Student: Let's start with how the starting design sits. The target is the lasso peptide biosynthesis B2 protein from Actinomycetes, perhaps only one domain of it. Its sequence is: MPEPGATDRSRGESFLARLSVGVAFILCLLPPRLLRSTMRVVVSGGKRPTPERAERYRTLVVSVSTLCAGEGCLPRSVASATLARLHGHGLTWCTGIREQPFLAHAWVEVDRTPVGEVTSLEGLRVMLRAAPRYDAAVGELRS
The binder is a nanobody of 112 residues, numbered straight along the chain. The starting design is: EVQLVESGGGLVQAGGSLRLSCVASGIFITLLGIAWYRQPPGNERDWVATIFLDAIFYADSVKGRFTVSRDNAKNTLYLQMNSLEPEDTATYYCWDQFLDIWGQGTLVTVSS

Predicted complex (target, then binder):
Amino acid sequence: MPEPGATDRSRGESFLARLSVGVAFILCLLPPRLLRSTMRVVVSGGKRPTPERAERYRTLVVSVSTLCAGEGCLPRSVASATLARLHGHGLTWCTGIREQPFLAHAWVEVDRTPVGEVTSLEGLRVMLRAAPRYDAAVGELRS
Amino acid sequence: EVQLVESGGGLVQAGGSLRLSCVASGIFITLLGIAWYRQPPGNERDWVATIFLDAIFYADSVKGRFTVSRDNAKNTLYLQMNSLEPEDTATYYCWDQFLDIWGQGTLVTVSS
Repeated sequence: MPEPGATDRSRGESFLARLSVGVAFILCLLPPRLLRSTMRVVVSGGKRPTPERAERYRTLVVSVSTLCAGEGCLPRSVASATLARLHGHGLTWCTGIREQPFLAHAWVEVDRTPVGEVTSLEGLRVMLRAAPRYDAAVGELRS
Repeated sequence: EVQLVESGGGLVQAGGSLRLSCVASGIFITLLGIAWYRQPPGNERDWVATIFLDAIFYADSVKGRFTVSRDNAKNTLYLQMNSLEPEDTATYYCWDQFLDIWGQGTLVTVSS
């Protein structure tokens, strides 16, 4: 469920969100292999955000782009991860598919929990995943 | 403005083949999330096939008979339809999921 239509955002938040959406559309012009490699770089060095901050990044992206608010899941997910990274945070970037009923989707996560996805992603098989270094398995090296 | 235009439909006998084209025009056309749907006469639109990123998926009813391909240089998605059956008669549409736009459709009629 989207938040109420009015998102209270500063001029700085609005600028960075619009920049992130612009960057996302450019990145979505890349071949999928390059998009995946780029997203691994984008997310890898970011720190863990709070769930509330992660939700904020997605909400900002949705608030400045009607496409990202609607069916534009790929640019929305890329923009959300980009915006988070501009704030020093890393979101896990995921894409996946479910065959019955058919669904192809892209989203972001914190601690393996989808951000802002109120509809069930049950049955989705992950196709691509780019995770920050902090999201390694418990006890994994952080570098 | 972004537009999708399907072409290649027509009348074909059962067992025949057709190749449909979906040409995209406009800024920021990626073809990373494009699907073919079809609407049989008097029925709902049914999913046929999807390209999502580099992966291609097909409805069970068309697997092995239909093939999707993409030509990014021409901003064109193709649907090669082989071994056509009368049940494949429908208006075929392409849909860009990321832009949420539909083409006008192209009619395919398969006669027995």

Tutor: One caution first: nobody has measured affinity here, so every structure and every verdict on binding below is a computed prediction. In the model, all three binder loops touch the target. From CDR1, Thr30 and Leu32 lie against Leu29 and Pro32 on a target helix. From CDR2, Thr50 and Phe57 meet target Phe102, with framework Trp47 beside them. Phe57 also reaches Ile97, Phe52 covers Ala104, His105 and Met127, and Leu53 and Asp54 reach Pro32. From CDR3, Trp95 and Asp100 rest on Glu71, Phe98 on Leu74, and Gln97 hydrogen-bonds to the backbone of Ala104.

Student: The first step combines I29M, L32I and F57L. Ile29 only grazes target Leu29, Leu32 packs on Pro32, and Phe57 covers Ile97 and Phe102. How would you characterise the impact on the bound state?

Tutor: It is predicted to be destabilised, so the starting design remains the working design. Met29 finds no lasting contact, Ile32 shifts to Leu74, and Leu57 touches Ile97 and Glu99 but no longer Phe102. Trp95 also loses Glu71. One likely factor is the loss of an aromatic ring against Phe102, though the three mutations can't be separated.

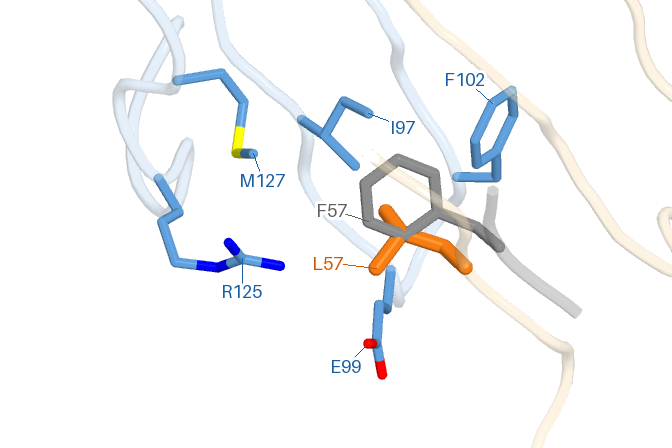
Close-up of F57L, with the old side chain gray, the new one orange and target residues, including Ile97, Glu99 and Phe102, blue. These views use one predicted model apiece and draw its polar contacts as dashes; some don't hold up in repeat predictions, and the text doesn't count them.

Student: Next is Q97Y alone, in CDR3. Gln97 makes that hydrogen bond to the backbone of Ala104. Does the mutation improve binding, or is it a liability?

Tutor: It's a serious liability by prediction, and the working design stays put. The model no longer settles on a reliable placement, so there are no new contacts to read. Tyrosine is bulkier and lacks glutamine's amide, which may cost the bond to Ala104.

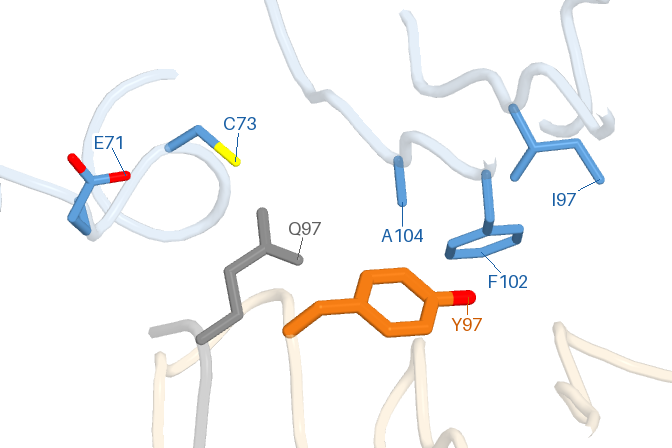
Close-up of Q97Y, with target residues Glu71, Cys73, Ile97, Phe102 and Ala104.

Student: Now L32I, T50R, F52Y and D100T together. Leu32 sits on Pro32, Thr50 on Phe102, Phe52 on Ala104, His105 and Met127, and Asp100 on Glu71. I would like to ask, if you don't mind, whether this is bad news for the binding of the binder.

Tutor: Yes, very bad news in the predictions, and the set is dropped. The modelled complex is too uncertain to give trustworthy contacts. T50R may contribute, since it puts a positive charge where a small side chain lies against Phe102, but nothing here isolates it.

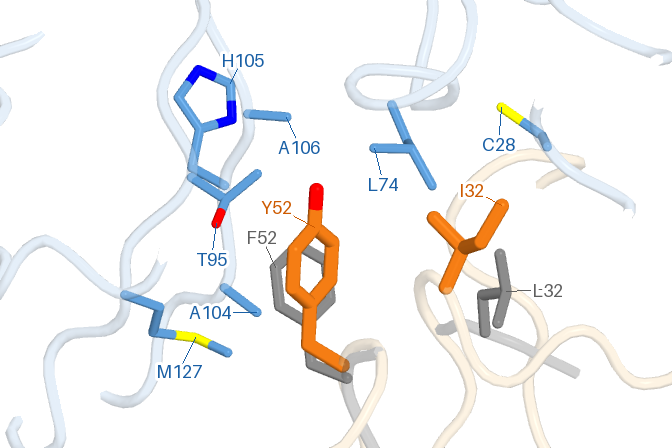
Close-up of F52Y and L32I, laid onto the earlier design's pose, with target residues including Cys28, Leu74, Ala104 and Met127.

Student: A single mutation follows: A55G, in CDR2. Ala55 just brushes target Met127. Would it be a step backward for this binder?

Tutor: No, a step forward: binding is predicted to improve, and Gly55 enters the working design. It is the only change, so the credit is its own. Yet Gly55 brushes Met127 just as alanine does, so the contacts don't explain the gain.

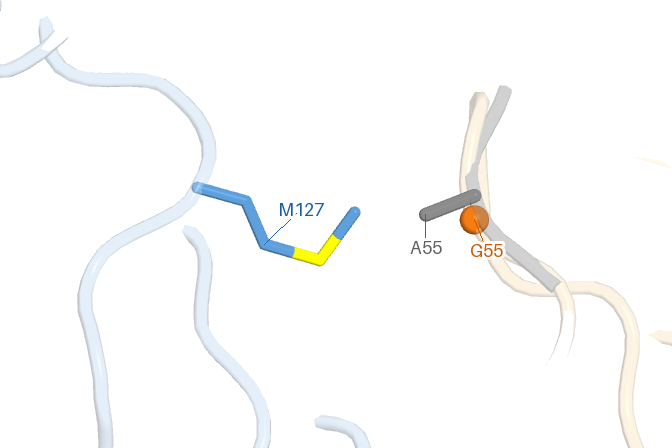
Close-up of A55G, with target residue Met127.

Student: Then three neighbours in CDR3: Q97R, F98I and L99H. Gln97 bonds to the Ala104 backbone, Phe98 packs on Leu74 and Pro75, and Leu99 grazes Leu67. Is this variant worse at binding than the working design?

Tutor: Yes, much worse as predicted, so the working design is unchanged. Arg97 keeps the Ala104 bond and adds a salt bridge to Glu71, and His99 packs on Leu67. But Ile98 only skims its surroundings, Thr30 loses Leu29, and Phe57 loses Phe102. The lost nonpolar packing plausibly outweighs the new charge pair.

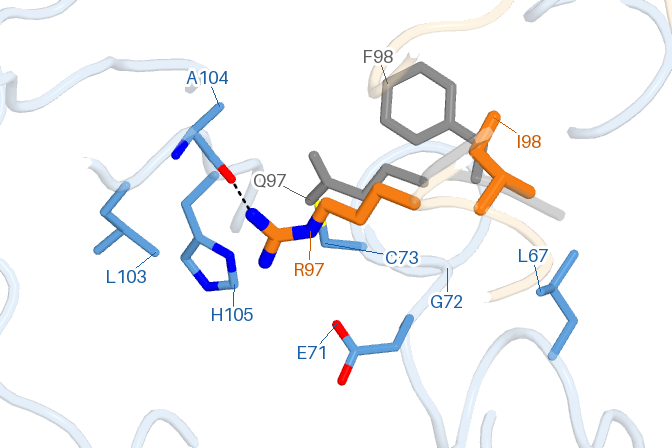
Close-up of F98I and Q97R, with target residues including Leu67, Glu71, Cys73 and Ala104.

Student: Q97R and L99H return, now with F28G and G33D in CDR1 and with Phe98 left alone. Phe28 grazes Leu29, Gly33 touches nothing steadily, Gln97 holds the Ala104 backbone, and Leu99 grazes Leu67. Does the set confer improved recognition of the target?

Tutor: Yes, predicted recognition improves by a large margin, and all four mutations join the working design. Arg97 packs on Glu71 and keeps the Ala104 bond. Asp33 lightly touches Cys73, Gly28 and His99 graze as their predecessors do, and Thr30 swaps packing on Leu29 for a hydrogen bond to the backbone of Cys28. A positive side chain beside negative Glu71 is a reasonable part of the cause, but the credit is shared.

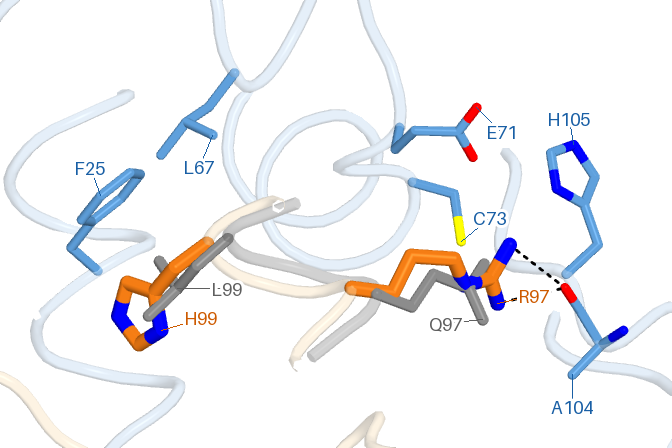
Close-up of Q97R and L99H, with target residues including Phe25, Leu67, Glu71 and Ala104.

Student: Next come T50V, F52Y and R97K. Thr50 packs on Phe102, Phe52 on Thr95, Ala104, His105 and Met127, and Arg97 on Glu71 with its bond to Ala104. How would you characterise the impact on the bound state?

Tutor: It is destabilised, according to the prediction, and the set is not kept. The contacts don't clearly say why. Val50 and Lys97 hold what their predecessors held, Tyr52 adds hydrogen bonds to the backbone of His105 and Ala106, and binder Lys63 forms a salt bridge with Glu99. The one visible loss is Phe57's packing on Phe102.

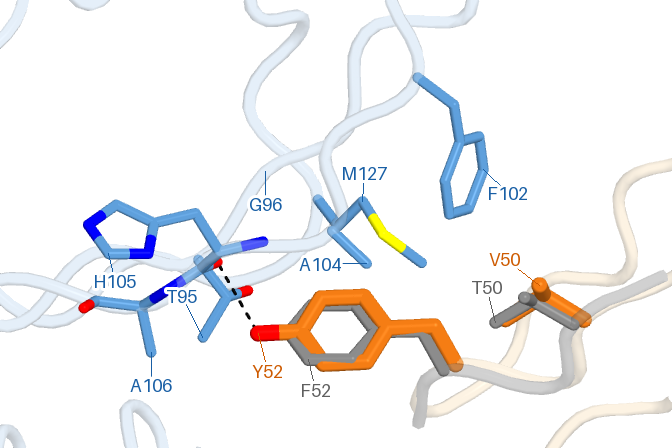
Close-up of F52Y and T50V, with target residues including Thr95, Phe102, Ala104, His105 and Met127.

Student: Consider G28A, L32V, F52L and L53G. Gly28 grazes Leu29, Leu32 now packs on Cys28, Pro32 and Leu74, Phe52 covers Thr95, Ala104, His105 and Met127, and Leu53 lies on Leu74 and Thr95. Does this improve binding, or is it a liability?

Tutor: A heavy liability, the predictions say, and the working design stands. The model can't place this variant dependably. Three of the mutations trim nonpolar side chains in the middle of the contact, which may leave too little packing, but the step doesn't show which matters most.

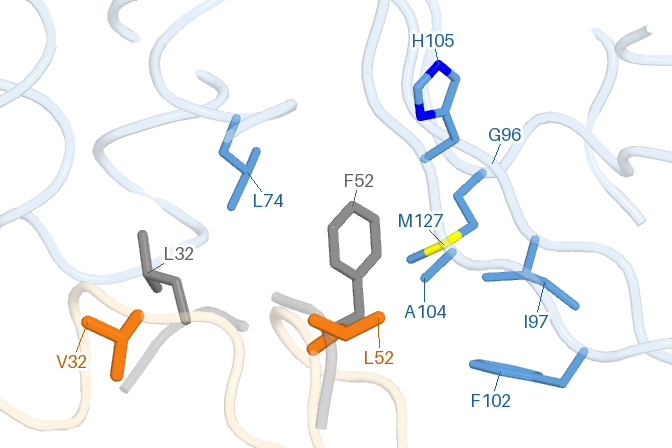
Close-up of F52L and L32V, laid onto the earlier design's pose, with target residues including Leu74, Phe102, Ala104 and Met127.

Student: Now L32I, F52R, H99F and D100W. Leu32 and Phe52 have the contacts I just listed, His99 grazes Leu67, and Asp100 packs on Glu71. Might I ask whether this is bad news for the binding of the binder?

Tutor: Yes, and the predicted drop is large, so none of it is carried forward. Again the computed pose is too unsure to interpret. F52R puts a charge where an aromatic ring packs on Ala104 and Met127, a likely mismatch, though three other mutations come with it.

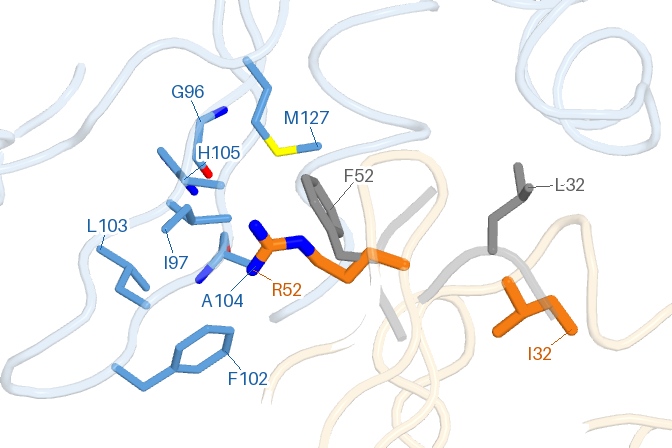
Close-up of F52R and L32I, laid onto the earlier design's pose, with target residues including Ile97, Phe102, Ala104 and Met127.

Student: F98I comes back, this time by itself. In the working design, Phe98 packs on Phe25, Cys28, Leu74 and Pro75. Would the mutation be a step backward for this binder?

Tutor: No, more like standing still: predicted binding is about the same, and the working design keeps Phe98. Ile98 holds Phe25 and Pro75 but gives up Cys28 and Leu74, and Asp100 loses Glu71. Isoleucine is smaller but still nonpolar, which may be enough here.

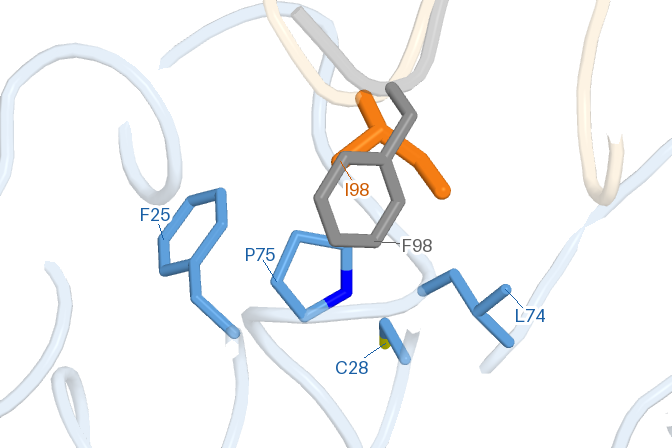
Close-up of F98I, with target residues Phe25, Cys28, Leu74 and Pro75.

Student: Then D54E, W95Y and R97Y. Asp54 packs on Pro32 and forms a salt bridge with target Arg36, Trp95 packs on Glu71, and Arg97 holds Glu71 and the Ala104 backbone. Is this variant worse at binding than the working design?

Tutor: Yes, far worse by prediction, and it is set aside. Glu54 keeps the Arg36 salt bridge and adds one to Arg33, so that corner looks no poorer. In CDR3, though, Tyr95 and Tyr97 only skim Glu71, and the Ala104 bond is gone. Swapping a positive arginine for a neutral tyrosine beside Glu71 probably hurts, in keeping with Q97Y earlier.

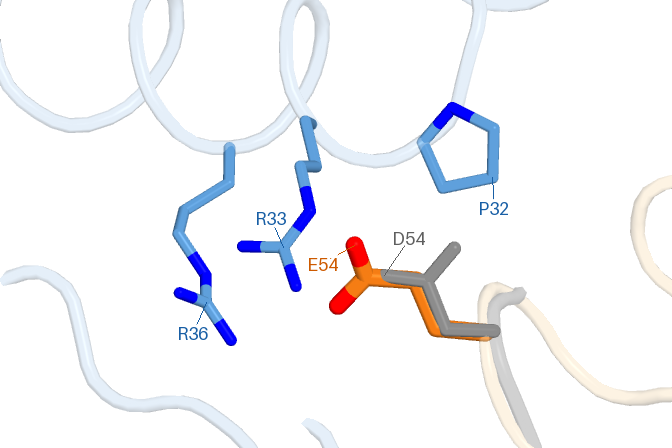
Close-up of D54E, with target residues Pro32, Arg33 and Arg36.

Student: The next set is G28F, L53H and F98G. Gly28 grazes Leu29, Leu53 packs on Leu74 and Thr95, and Phe98 on Phe25, Cys28, Leu74 and Pro75. Does it confer improved recognition of the target?

Tutor: No, recognition is predicted to worsen greatly, and the working design holds. No dependable arrangement emerges from the model. F98G removes a whole nonpolar side chain, whereas isoleucine at least keeps some bulk, so that may be part of the damage.

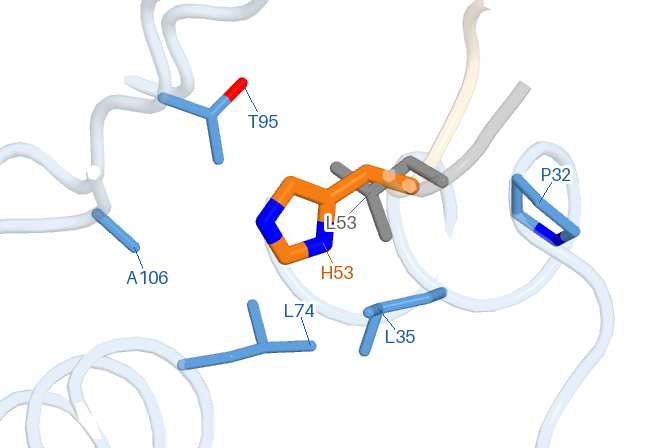
Close-up of L53H, with target residues Pro32, Leu35, Leu74, Thr95 and Ala106.

Student: Now L32N, F57K, W95E and R97A. Leu32 packs on Cys28, Pro32 and Leu74, Phe57 on Ile97 and Phe102, Trp95 on Glu71, and Arg97 on Glu71 and the Ala104 backbone. What would this do to the bound state?

Tutor: The predictions have it strongly destabilised, and the set is rejected. The model is left without a credible pose. Near Glu71 the charges now look unfavourable, with a negative side chain added and a positive one removed, though the other two mutations may matter as much.

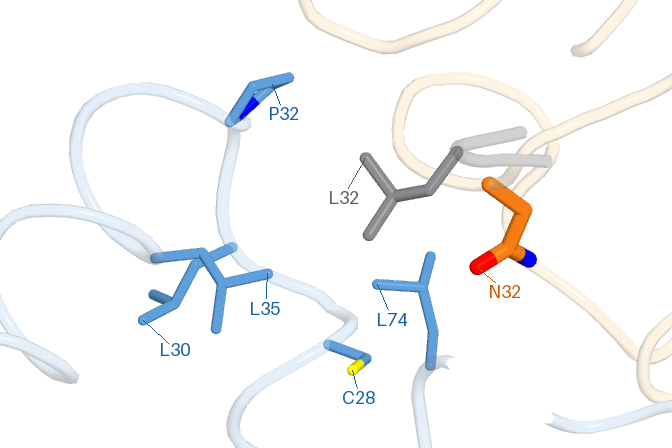
Close-up of L32N, laid onto the earlier design's pose, with target residues Cys28, Leu30, Pro32, Leu35 and Leu74.

Student: Position 98 again, alone: F98E. Phe98 still has Phe25, Cys28, Leu74 and Pro75. Does this improve binding, or is it a liability?

Tutor: It's a liability in the predictions, and Phe98 stays. Glu98 keeps only Pro75, and Leu32 loses Leu74. Thr30 goes back to packing, on Cys28 and Leu29, and Arg97 gains a salt bridge with Glu71, but this doesn't make up the difference. A negative charge is a poor match for so nonpolar a spot.

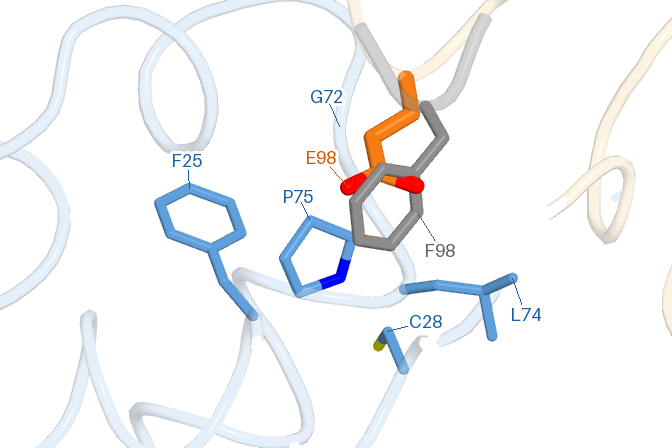
Close-up of F98E, with target residues Phe25, Cys28, Gly72, Leu74 and Pro75.

Student: F98I appears once more, joined by I29A and D100E. Ile29 grazes Leu29, Phe98 sits as before, and Asp100 packs on Glu71. I'd like to know whether that is bad news for the binding of the binder.

Tutor: No, it's good news: binding is predicted to improve, and all three mutations enter the working design. Ala29 still grazes Leu29, and Ile98 packs on Phe25 and Pro75. Glu100 packs on Leu67 and hydrogen-bonds to the backbone of Glu71, while Trp95 lets go of Glu71. Since F98I alone changes little, the gain more likely comes from I29A, D100E or the combination. Glutamate's extra length may help it reach.

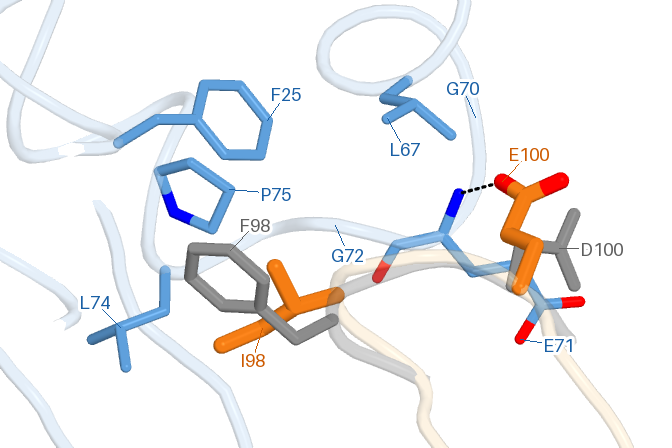
Close-up of F98I and D100E, with target residues including Phe25, Leu67, Glu71, Leu74 and Pro75.

Student: Next, L32M, F52V and G55F. Leu32 packs on Cys28, Pro32 and Leu74, Phe52 on Ala104, His105 and Met127, and Gly55 has no steady contact. Would this be a step backward for the binder?

Tutor: Yes, binding is predicted to worsen sharply, and the working design is untouched. The modelled placement is not one to rely on. Valine is much smaller than phenylalanine and has no ring, so F52V may well cost packing, but the step can't single it out.

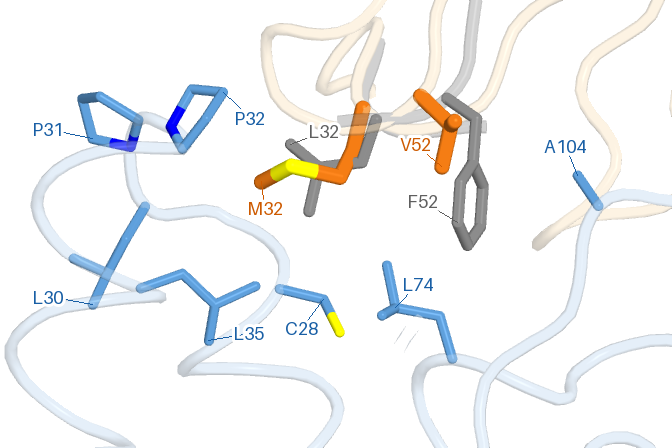
Close-up of L32M and F52V, with target residues including Cys28, Pro32, Leu35, Leu74 and Ala104.

Student: And L32T, D33M and F57D? Leu32 has the same three partners, Asp33 grazes Cys73, and Phe57 packs on Ile97 and Phe102. Is this variant worse at binding than the working design?

Tutor: Yes, much worse, the predictions indicate, and it goes no further. The model gives no firm position to examine. F57D sets a negative charge against Ile97 and Phe102, which is a probable mismatch, while L32T and D33M remain possible contributors.

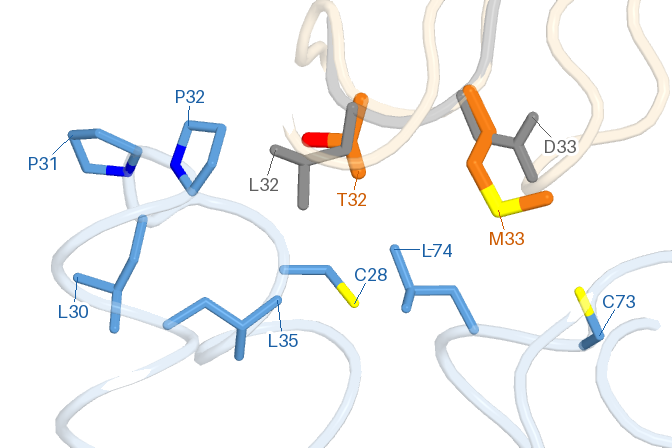
Close-up of L32T and D33M, laid onto the earlier design's pose, with target residues including Cys28, Pro32, Cys73 and Leu74.

Student: That completes the steps. Which design comes out best?

Tutor: The one that takes in A55G, then F28G, G33D, Q97R and L99H, then I29A, F98I and D100E. It is predicted to bind far better than the starting design, with a confident modelled interface. Its sequence is: EVQLVESGGGLVQAGGSLRLSCVASGIGATLLDIAWYRQPPGNERDWVATIFLDGIFYADSVKGRFTVSRDNAKNTLYLQMNSLEPEDTATYYCWDRIHEIWGQGTLVTVSS

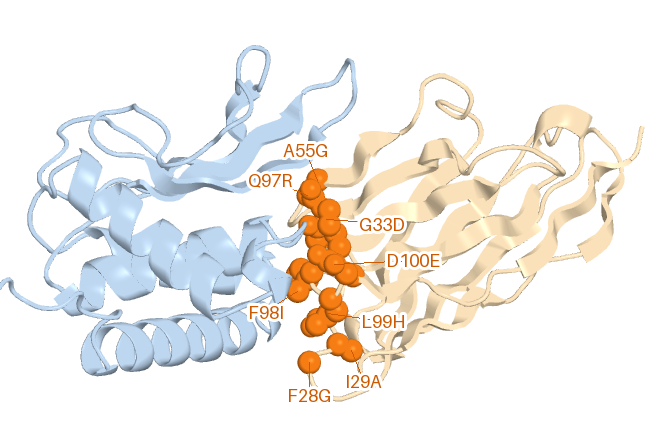
The whole final complex, target pale blue and binder pale orange, with side chains that differ from the start as orange spheres.

Student: So what does this target want from a binder?

Tutor: The predictions favor nonpolar side chains over its greasy surface. Leu32 covers Cys28, Pro32 and Leu74, Phe52 covers Ala104, His105 and Met127, Leu53 covers Leu74 and Thr95, and Phe57 covers Ile97 and Phe102. Every set that changes any of these is predicted to do worse, but always with other mutations present, so keeping them is prudent rather than proven. Position 98 is clearer: phenylalanine or isoleucine serves, and glutamate alone hurts.

Near Glu71, position 97 favors arginine, which also bonds to the Ala104 backbone. Tyrosine there is harmful even alone. Glutamate at 100 looks useful through the Glu71 backbone, though it is never tested by itself. An acid at 54 suits Arg36. Glycine at 55 is the one gain that belongs to a single mutation, even though the contacts don't account for it.

What to avoid, then, is charge on the nonpolar patches, lost bulk at their centre, and loss of the positive charge facing Glu71.